Biochemist: Which surface does this minibinder cover on its target, a bacterial nuclear transport factor 2 family protein?

The target sequence is: MNLSPTLKYLFASASLLASFISPPLLAADSEANVVDKKVAALRLAMIDADAKALKALSSPMLSYGHSGGHIENQAEFIEKIVSGKSDFVTMDLSEQTISISGDTALVRHILNADIKDGGAANTIKLGVLLVWQKQQGEWKLLARQAFKFPPPITQ

The starting binder is: SELEDLFRAHVERVVAPEHHETLVALLREFLRKSGPGEEPDQQQKLRINAANAELVAQIRAYADENGISEEAFERLQAAAQAITNYLFNSFS

In silico complex, binder last:
């Protein structure tokens, strides 16, 4: 088939356009799965008090907000976990949603945990927002904010 | 407070009217002892846990003195513990 030089360029151009259309959708689905695995790793790192994993999963610019209004940076957050001042014995994450917007991921879930902060056992329930940001090709926890539900009514 | 009002509503479902103000007053004192302070968080957690232990003991003693059933005591204790757990949410 003897195509003119112009027709050869048209076929090459069509191939490039097809390439640019497909990858963004697949990348978004793939990135949500990556973020989901990062959240699961964060959960285990917090339960296991794994300082190396916590540092690897979070941004140096981490803003970690407690439901009572206290805000910690990365070093403070890791220190409280490692020292047992914050001690998650169990952590159940439910009703999780993940939304990707470019290099930002918003994760919401309900956190139910048995804790033993400084040796004191309690049970907590929180709503949580996680903000993940892709930094140099890797998703890092940039922000966490916990919030309270209304007080429970018991029978 | 909101927590006091919720506890009062629970008490009203669980025990006879003559017990309501005493049990609510025990919770009110617990909430006063458990309020925010200037000390480090770890000391605040210890203070709240000590206050909870005192509250449970006070409810136990009151229930024993007044013939409140074990079932009613367990429901009162569970409500008090739920309030304590709710206060602990603030540290996480």
């Amino acid at each position: 088939m003897n195509l003119s030089p112009t027709l050869k360029y048209l076929f090459a151009s069509a191939s490039l356009l097809a390439s640019f259309i497909s990858p963004p959708l697949l990348a978004a689905d793939s990135e949500a799965n990556v973020v989901d695995k990062k959240v699961a790793a964060l959960r285990l790192a917090m339960i296991d008090a794994d300082a190396k994993a916590l540092k690897a999963l979070s941004s140096p610019m981490l803003s970690y907000g407690h439901s009572g209004g206290h805000i910690e940076n990365q070093a403070e957050f890791i220190e409280k976990i490692v020292s047992g001042k914050s001690d998650f014995v169990t952590m159940d994450l439910s009703e999780q949603t993940i939304s990707i917007s470019g290099d930002t991921a918003l994760v919401r879930h309900i956190l139910n945990a048995d804790i033993k902060d400084g040796g004191a056992a309690n049970t907590i329930k929180l709503g949580v927002l996680l903000v993940w940001q892709k930094q140099q090709g890797e998703w890092k926890l940039l922000a966490r904010q916990a919030f309270k539900f209304p007080p429970p009514i018991t029978q | 407070s909101e927590l006091e009002d919720l506890f009062r509503a629970h008490v009203e479902r669980v025990v006879a009217p003559e017990h309501h103000e005493t049990l609510v007053a025990l919770l009110r004192e617990f909430l006063r002892k458990s309020g925010p302070g200037e000390e480090p968080d770890q000391q605040q957690k210890l203070r709240i846990n000590a206050a909870n232990a005192e509250l449970v003991a006070q409810i136990r003693a009151y229930a024993d003195e007044n013939g409140i059933s074990e079932e009613a005591f367990e429901r009162l204790q569970a409500a008090a513990q739920a309030i304590t757990n709710y206060l602990f949410n603030s540290f996480s």

Structural biologist: It covers several strands, their neighboring loops and a proline-rich tail. Binder helix 4 lies against the strands, helix 3 meets charged side chains, and helix 1 follows the tail. Every structure and binding outcome we discuss is computed, not measured.

Biochemist: What do L3M and R13L do in helix 1?

Structural biologist: Predicted binding is essentially unchanged, so the start remains the incumbent, our best design so far. Methionine rests on target P151 as leucine does. L13 gives up arginine's hydrogen bond to the target T154 backbone, suggesting that bond is dispensable.

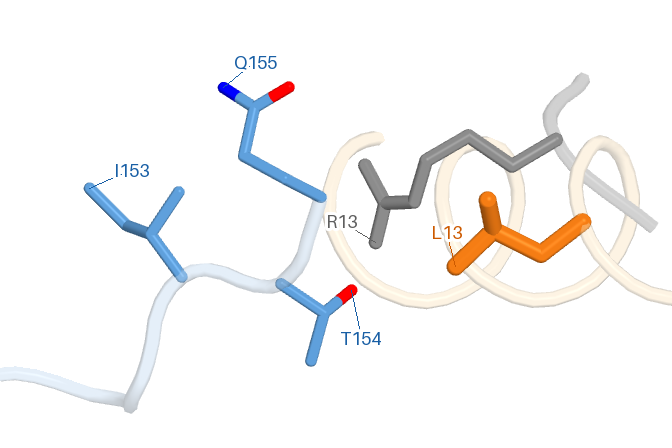
R13L near target I153, T154 and Q155, with the old side chain gray, the new one orange and target residues blue. Here and below, any dashes link polar atoms that lie close in one sampled model; a bond that most other predictions lack is treated as absent in the text.

Biochemist: And L3V with F91A?

Structural biologist: This candidate is predicted to bind much worse, with no reliable placement on the target. In the incumbent, L3 touches target P151, and F91 in helix 4 bonds to target H66 through its backbone. Alanine could make that bond too, so the contacts leave the cause unclear.

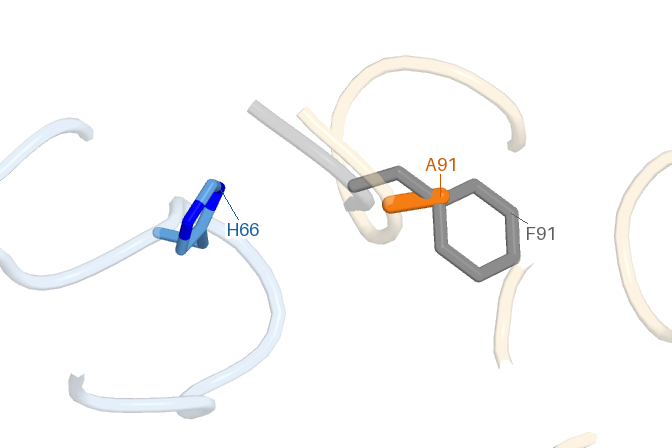
F91A beside target H66.

Biochemist: What about L3F, N85G and Y86R?

Structural biologist: They are predicted to impair binding severely, leaving the pose uncertain. Originally, binder N85 hydrogen-bonds to target N122, while Y86 lies against target K148 and shares target P151 with binder L3. Glycine may loosen helix 4, and arginine may suit the target's lysine and proline poorly.

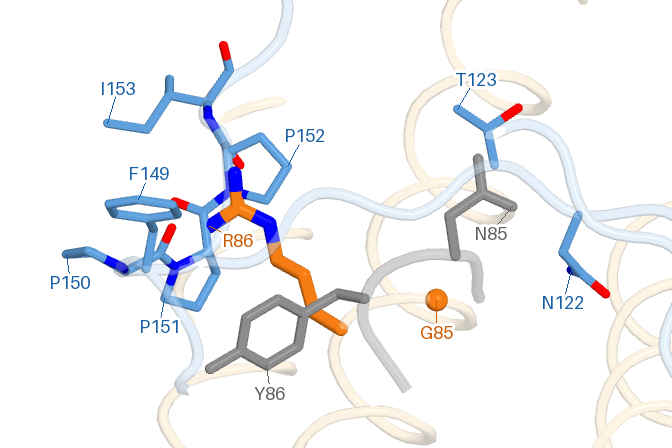
Y86R and N85G overlaid on the earlier pose, near target N122, T123 and P151.

Biochemist: How do R75T, F88T and N89Y fare in helix 4?

Structural biologist: Predicted binding is far worse, and no dependable complex emerges. In the incumbent, R75 grazes target Q155, F88 meets target N122, and N89 nestles against target I124 and L126. Tyrosine might be too bulky there, though its effect isn't isolated.

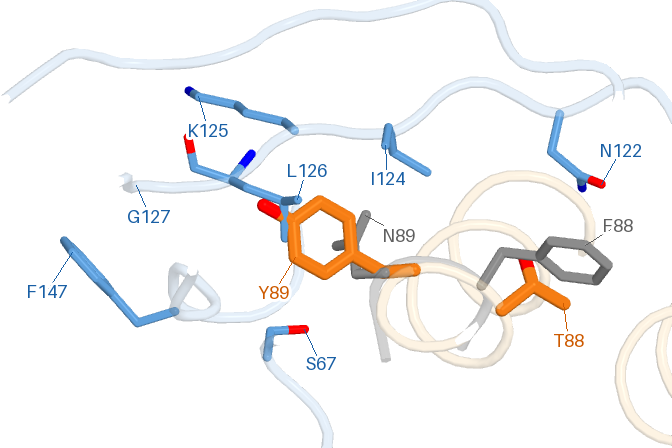
N89Y and F88T overlaid on the earlier pose, near target N122, I124 and L126.

Biochemist: What happens with S90R and S92L?

Structural biologist: They are predicted to improve binding, and this candidate becomes the incumbent. R90 keeps the backbone bond to target G68 but loses serine's bond to target K148. At the binder's tip, L92 retains its backbone bond to target R144, adds one to target H66, and settles against target F88, I115 and I124. Covering that hydrophobic patch plausibly drives the gain, although both substitutions arrive together.

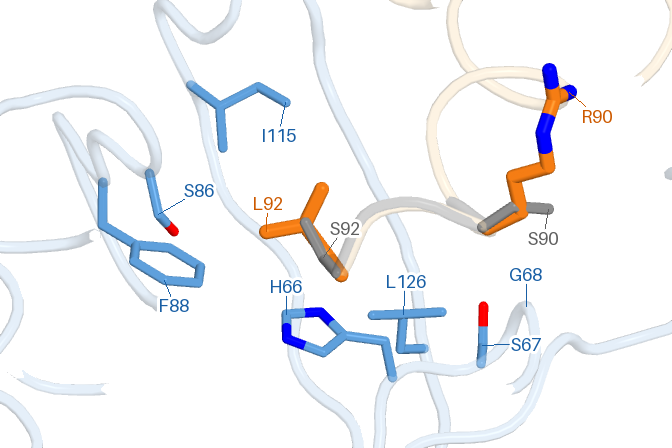
S92L and S90R with target H66, G68, F88 and I115.

Biochemist: From there, what about L6W and Y86I?

Structural biologist: The pair is predicted to bind much worse, without a trustworthy pose. In the incumbent, L6 only brushes target P152, while Y86 lies on target P150 and P151 and bonds to the target F149 backbone. Isoleucine lacks both ring and hydroxyl, which may matter, as may tryptophan's bulk.

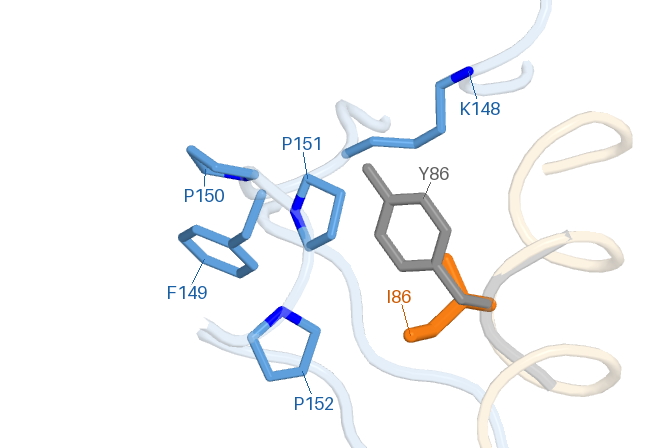
Y86I overlaid on the earlier pose, beside target F149, P150 and P151.

Biochemist: And F88I with N89A?

Structural biologist: These are predicted to improve binding greatly, and both carry forward. I88 stays against target N122 but leaves target D117. A89 loses asparagine's bond to the target K125 backbone, keeps its backbone bond to target S67, and touches target I124 and K148. Binder Q42, N85 and Y86 gain hydrogen bonds to target D117, N122 and K148, respectively, while some other contacts go. Smaller side chains may let helix 4 seat better.

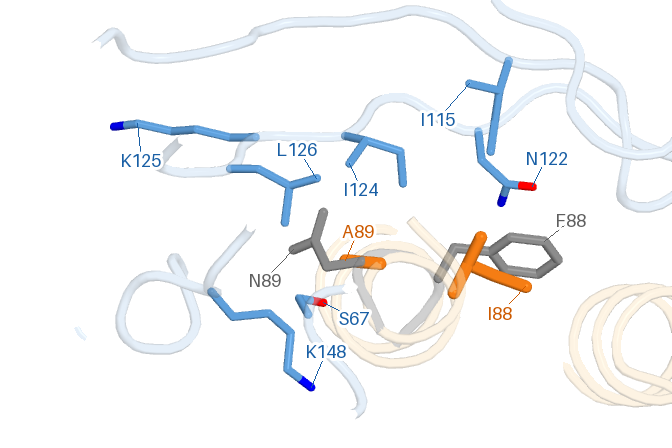
N89A and F88I with target S67, N122, I124 and K148.

Biochemist: What do L3F and N49D do?

Structural biologist: They are predicted to impair binding. F3 still meets target P151. In helix 3, D49 keeps contact with target A120 and N122 but loses the hydrogen bond to the target G118 backbone, probably because aspartate lacks asparagine's donor group.

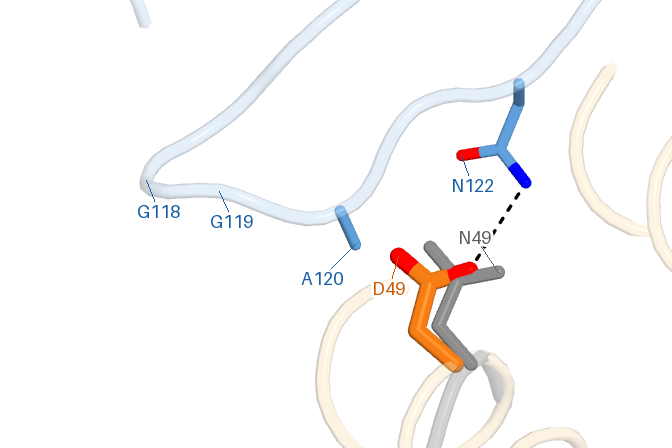
N49D beside target G118, A120 and N122.

Biochemist: How about F7A, Q81S and F91I?

Structural biologist: That candidate is predicted to bind far worse. Position 7 still skims target I153, S81 loses faint contact with target A121 and N122, and I91 keeps the backbone bond to target H66. These small differences explain little, though hydrogen bonds to target D117, G118 and K148 disappear elsewhere.

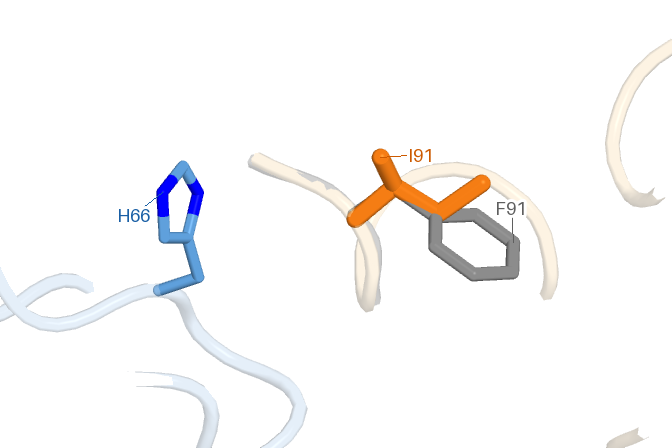
F91I beside target H66.

Biochemist: And L6E with F91S?

Structural biologist: Predicted binding holds about level, so the incumbent stays. E6 trades target P151 for P152 and adds a bond to the target I153 backbone. S91 preserves the backbone bond to target H66, suggesting the aromatic ring is not essential.

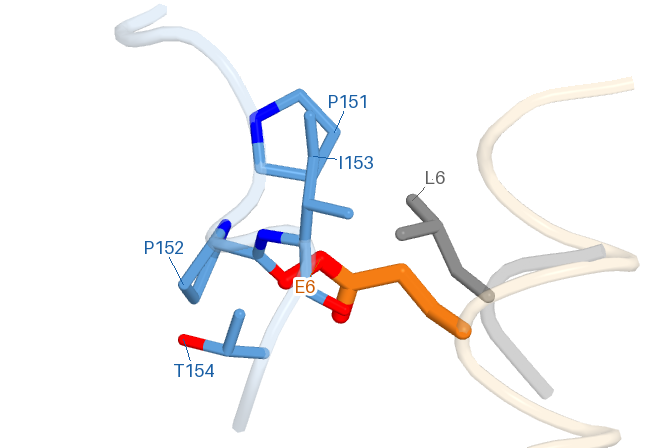
L6E alongside target P151, P152 and I153.

Biochemist: What follows from L6F, L46T and L92D?

Structural biologist: They are predicted to impair binding sharply, and the binder's position is unresolved. In the incumbent, L6 touches the target's tail, L46 skims target G118 and G119, and L92 covers the hydrophobic patch. Burying aspartate's charge there would be costly, a plausible but unisolated cause.

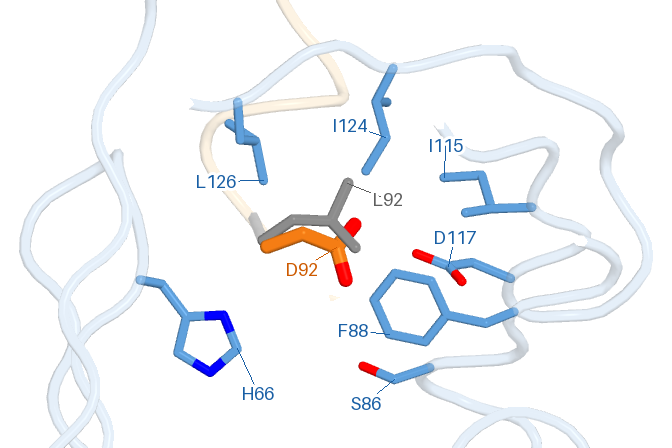
L92D with target F88, I115, D117 and I124.

Biochemist: What about L3G, K45I and I88N?

Structural biologist: Binding is predicted to be much worse, with no credible pose. The incumbent's K45, in helix 3, forms a salt bridge with target D117 and bonds to the target K85 backbone. Isoleucine's side chain can do neither. The other substitutions remove nonpolar surface facing target P151 and N122, so all could contribute.

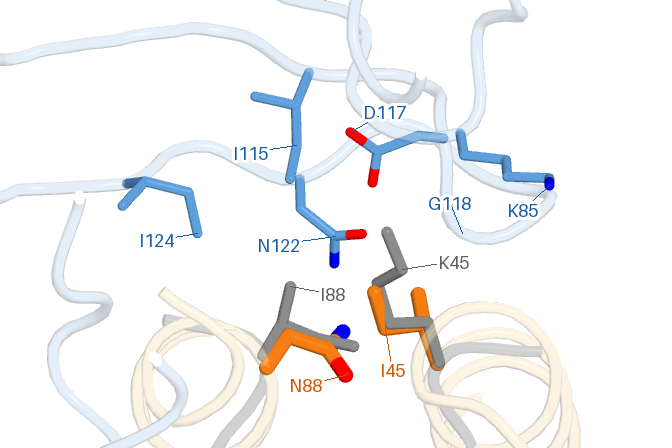
K45I and I88N overlaid on the earlier pose, near target K85, D117 and N122.

Biochemist: And K45T, A79Q and Q81H?

Structural biologist: This candidate is also predicted to bind far worse and cannot be placed reliably. Binder A79 and Q81 only graze the target, at I153 and around N122, so losing lysine's salt bridge is my leading inference.

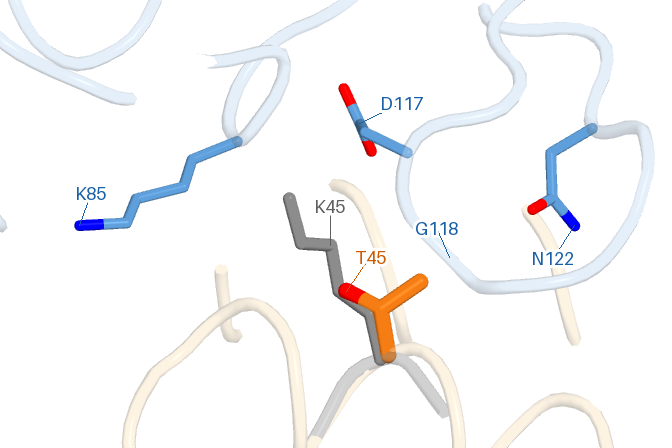
K45T overlaid on the earlier pose, near target K85 and D117.

Biochemist: How do L3E and L6A compare?

Structural biologist: They are predicted to impair binding. E3 loses steady contact with target P151, and A6 scarcely reaches target P151 and I153, where leucine sits snugly. Helix 1 seems to lose nonpolar coverage of the tail.

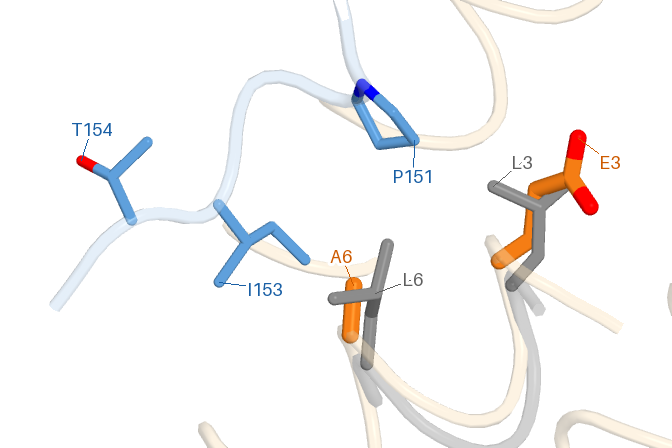
L6A and L3E near target P151, I153 and T154.

Biochemist: What about A79V, R90H and L92Y?

Structural biologist: Together they are predicted to improve binding, giving a new incumbent. V79 brushes target T154 instead of I153, and H90 keeps arginine's contacts with target G68. Y92 loses the backbone bond to target H66 but still covers the hydrophobic patch, reaches target S86 and hydrogen-bonds to target D117. Tyrosine seems suited to a greasy patch with a polar rim, though it cannot take sole credit.

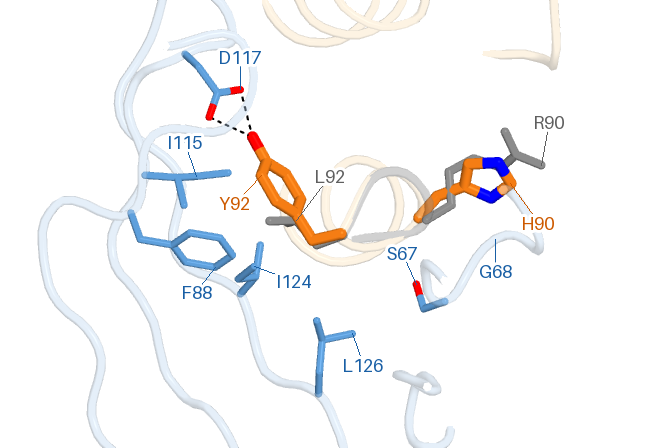
L92Y and R90H with target G68, F88, I115 and D117.

Biochemist: And N49T with V79H?

Structural biologist: This candidate is predicted to bind worse. H79 gains a hydrogen bond to target T154, but T49 loses those to target G118 and N122, keeping only contact with target A120. Binder N85 also lets go of target N122. The added tail contacts apparently don't compensate.

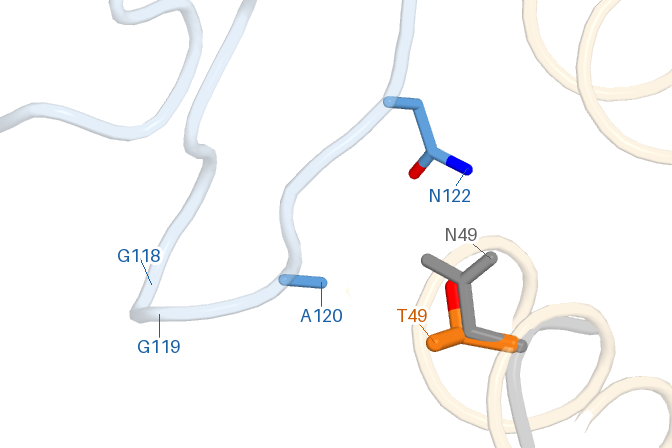
N49T beside target G118, A120 and N122.

Biochemist: What do N49I and A89R do?

Structural biologist: They are predicted to impair binding greatly. I49 loses asparagine's hydrogen bonds and only skims the target. R89 adds contact with target L126 and a bond to the target F149 backbone, yet binder Q42 and N85 lose their hydrogen bonds. Either the missing amide or arginine's bulk could be responsible.

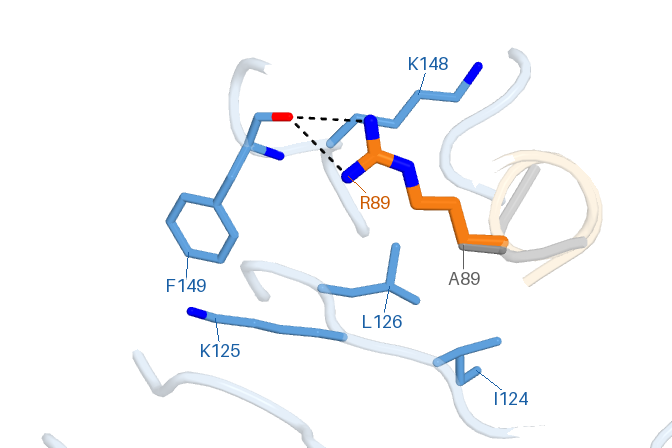
A89R with target I124, L126, K148 and F149.

Biochemist: Which design comes out best overall?

Structural biologist: The one carrying A79V, F88I, N89A, S90H and S92Y relative to the start. It is predicted to bind far better, with a confidently modelled interface.

Its sequence is: SELEDLFRAHVERVVAPEHHETLVALLREFLRKSGPGEEPDQQQKLRINAANAELVAQIRAYADENGISEEAFERLQAVAQAITNYLIAHFY

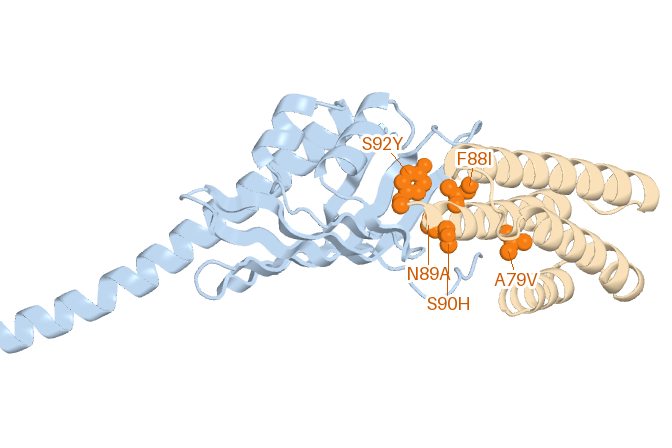
The whole final complex, with the target pale blue, the binder pale orange and side chains that differ from the start as orange spheres.

Biochemist: So what does this target want from a binder?

Structural biologist: The predictions favor a closely seated helix 4 and tip, with backbone bonds from binder positions 89 to 92 reaching target S67, G68, H66 and R144. They favor isoleucine at 88 paired with alanine at 89, and leucine or tyrosine at 92 over target F88, I115 and I124. Binder K45 supplies a positive charge for target D117, the amides of N49 and N85 bond to target N122, and Y86 and a nonpolar residue at 3 cover target P151.

They disfavor candidates with aspartate at 92, bulky residues at 89, or replacements for binder K45, N49 or Y86. Because these substitutions all come in combinations, each single-position preference remains an inference.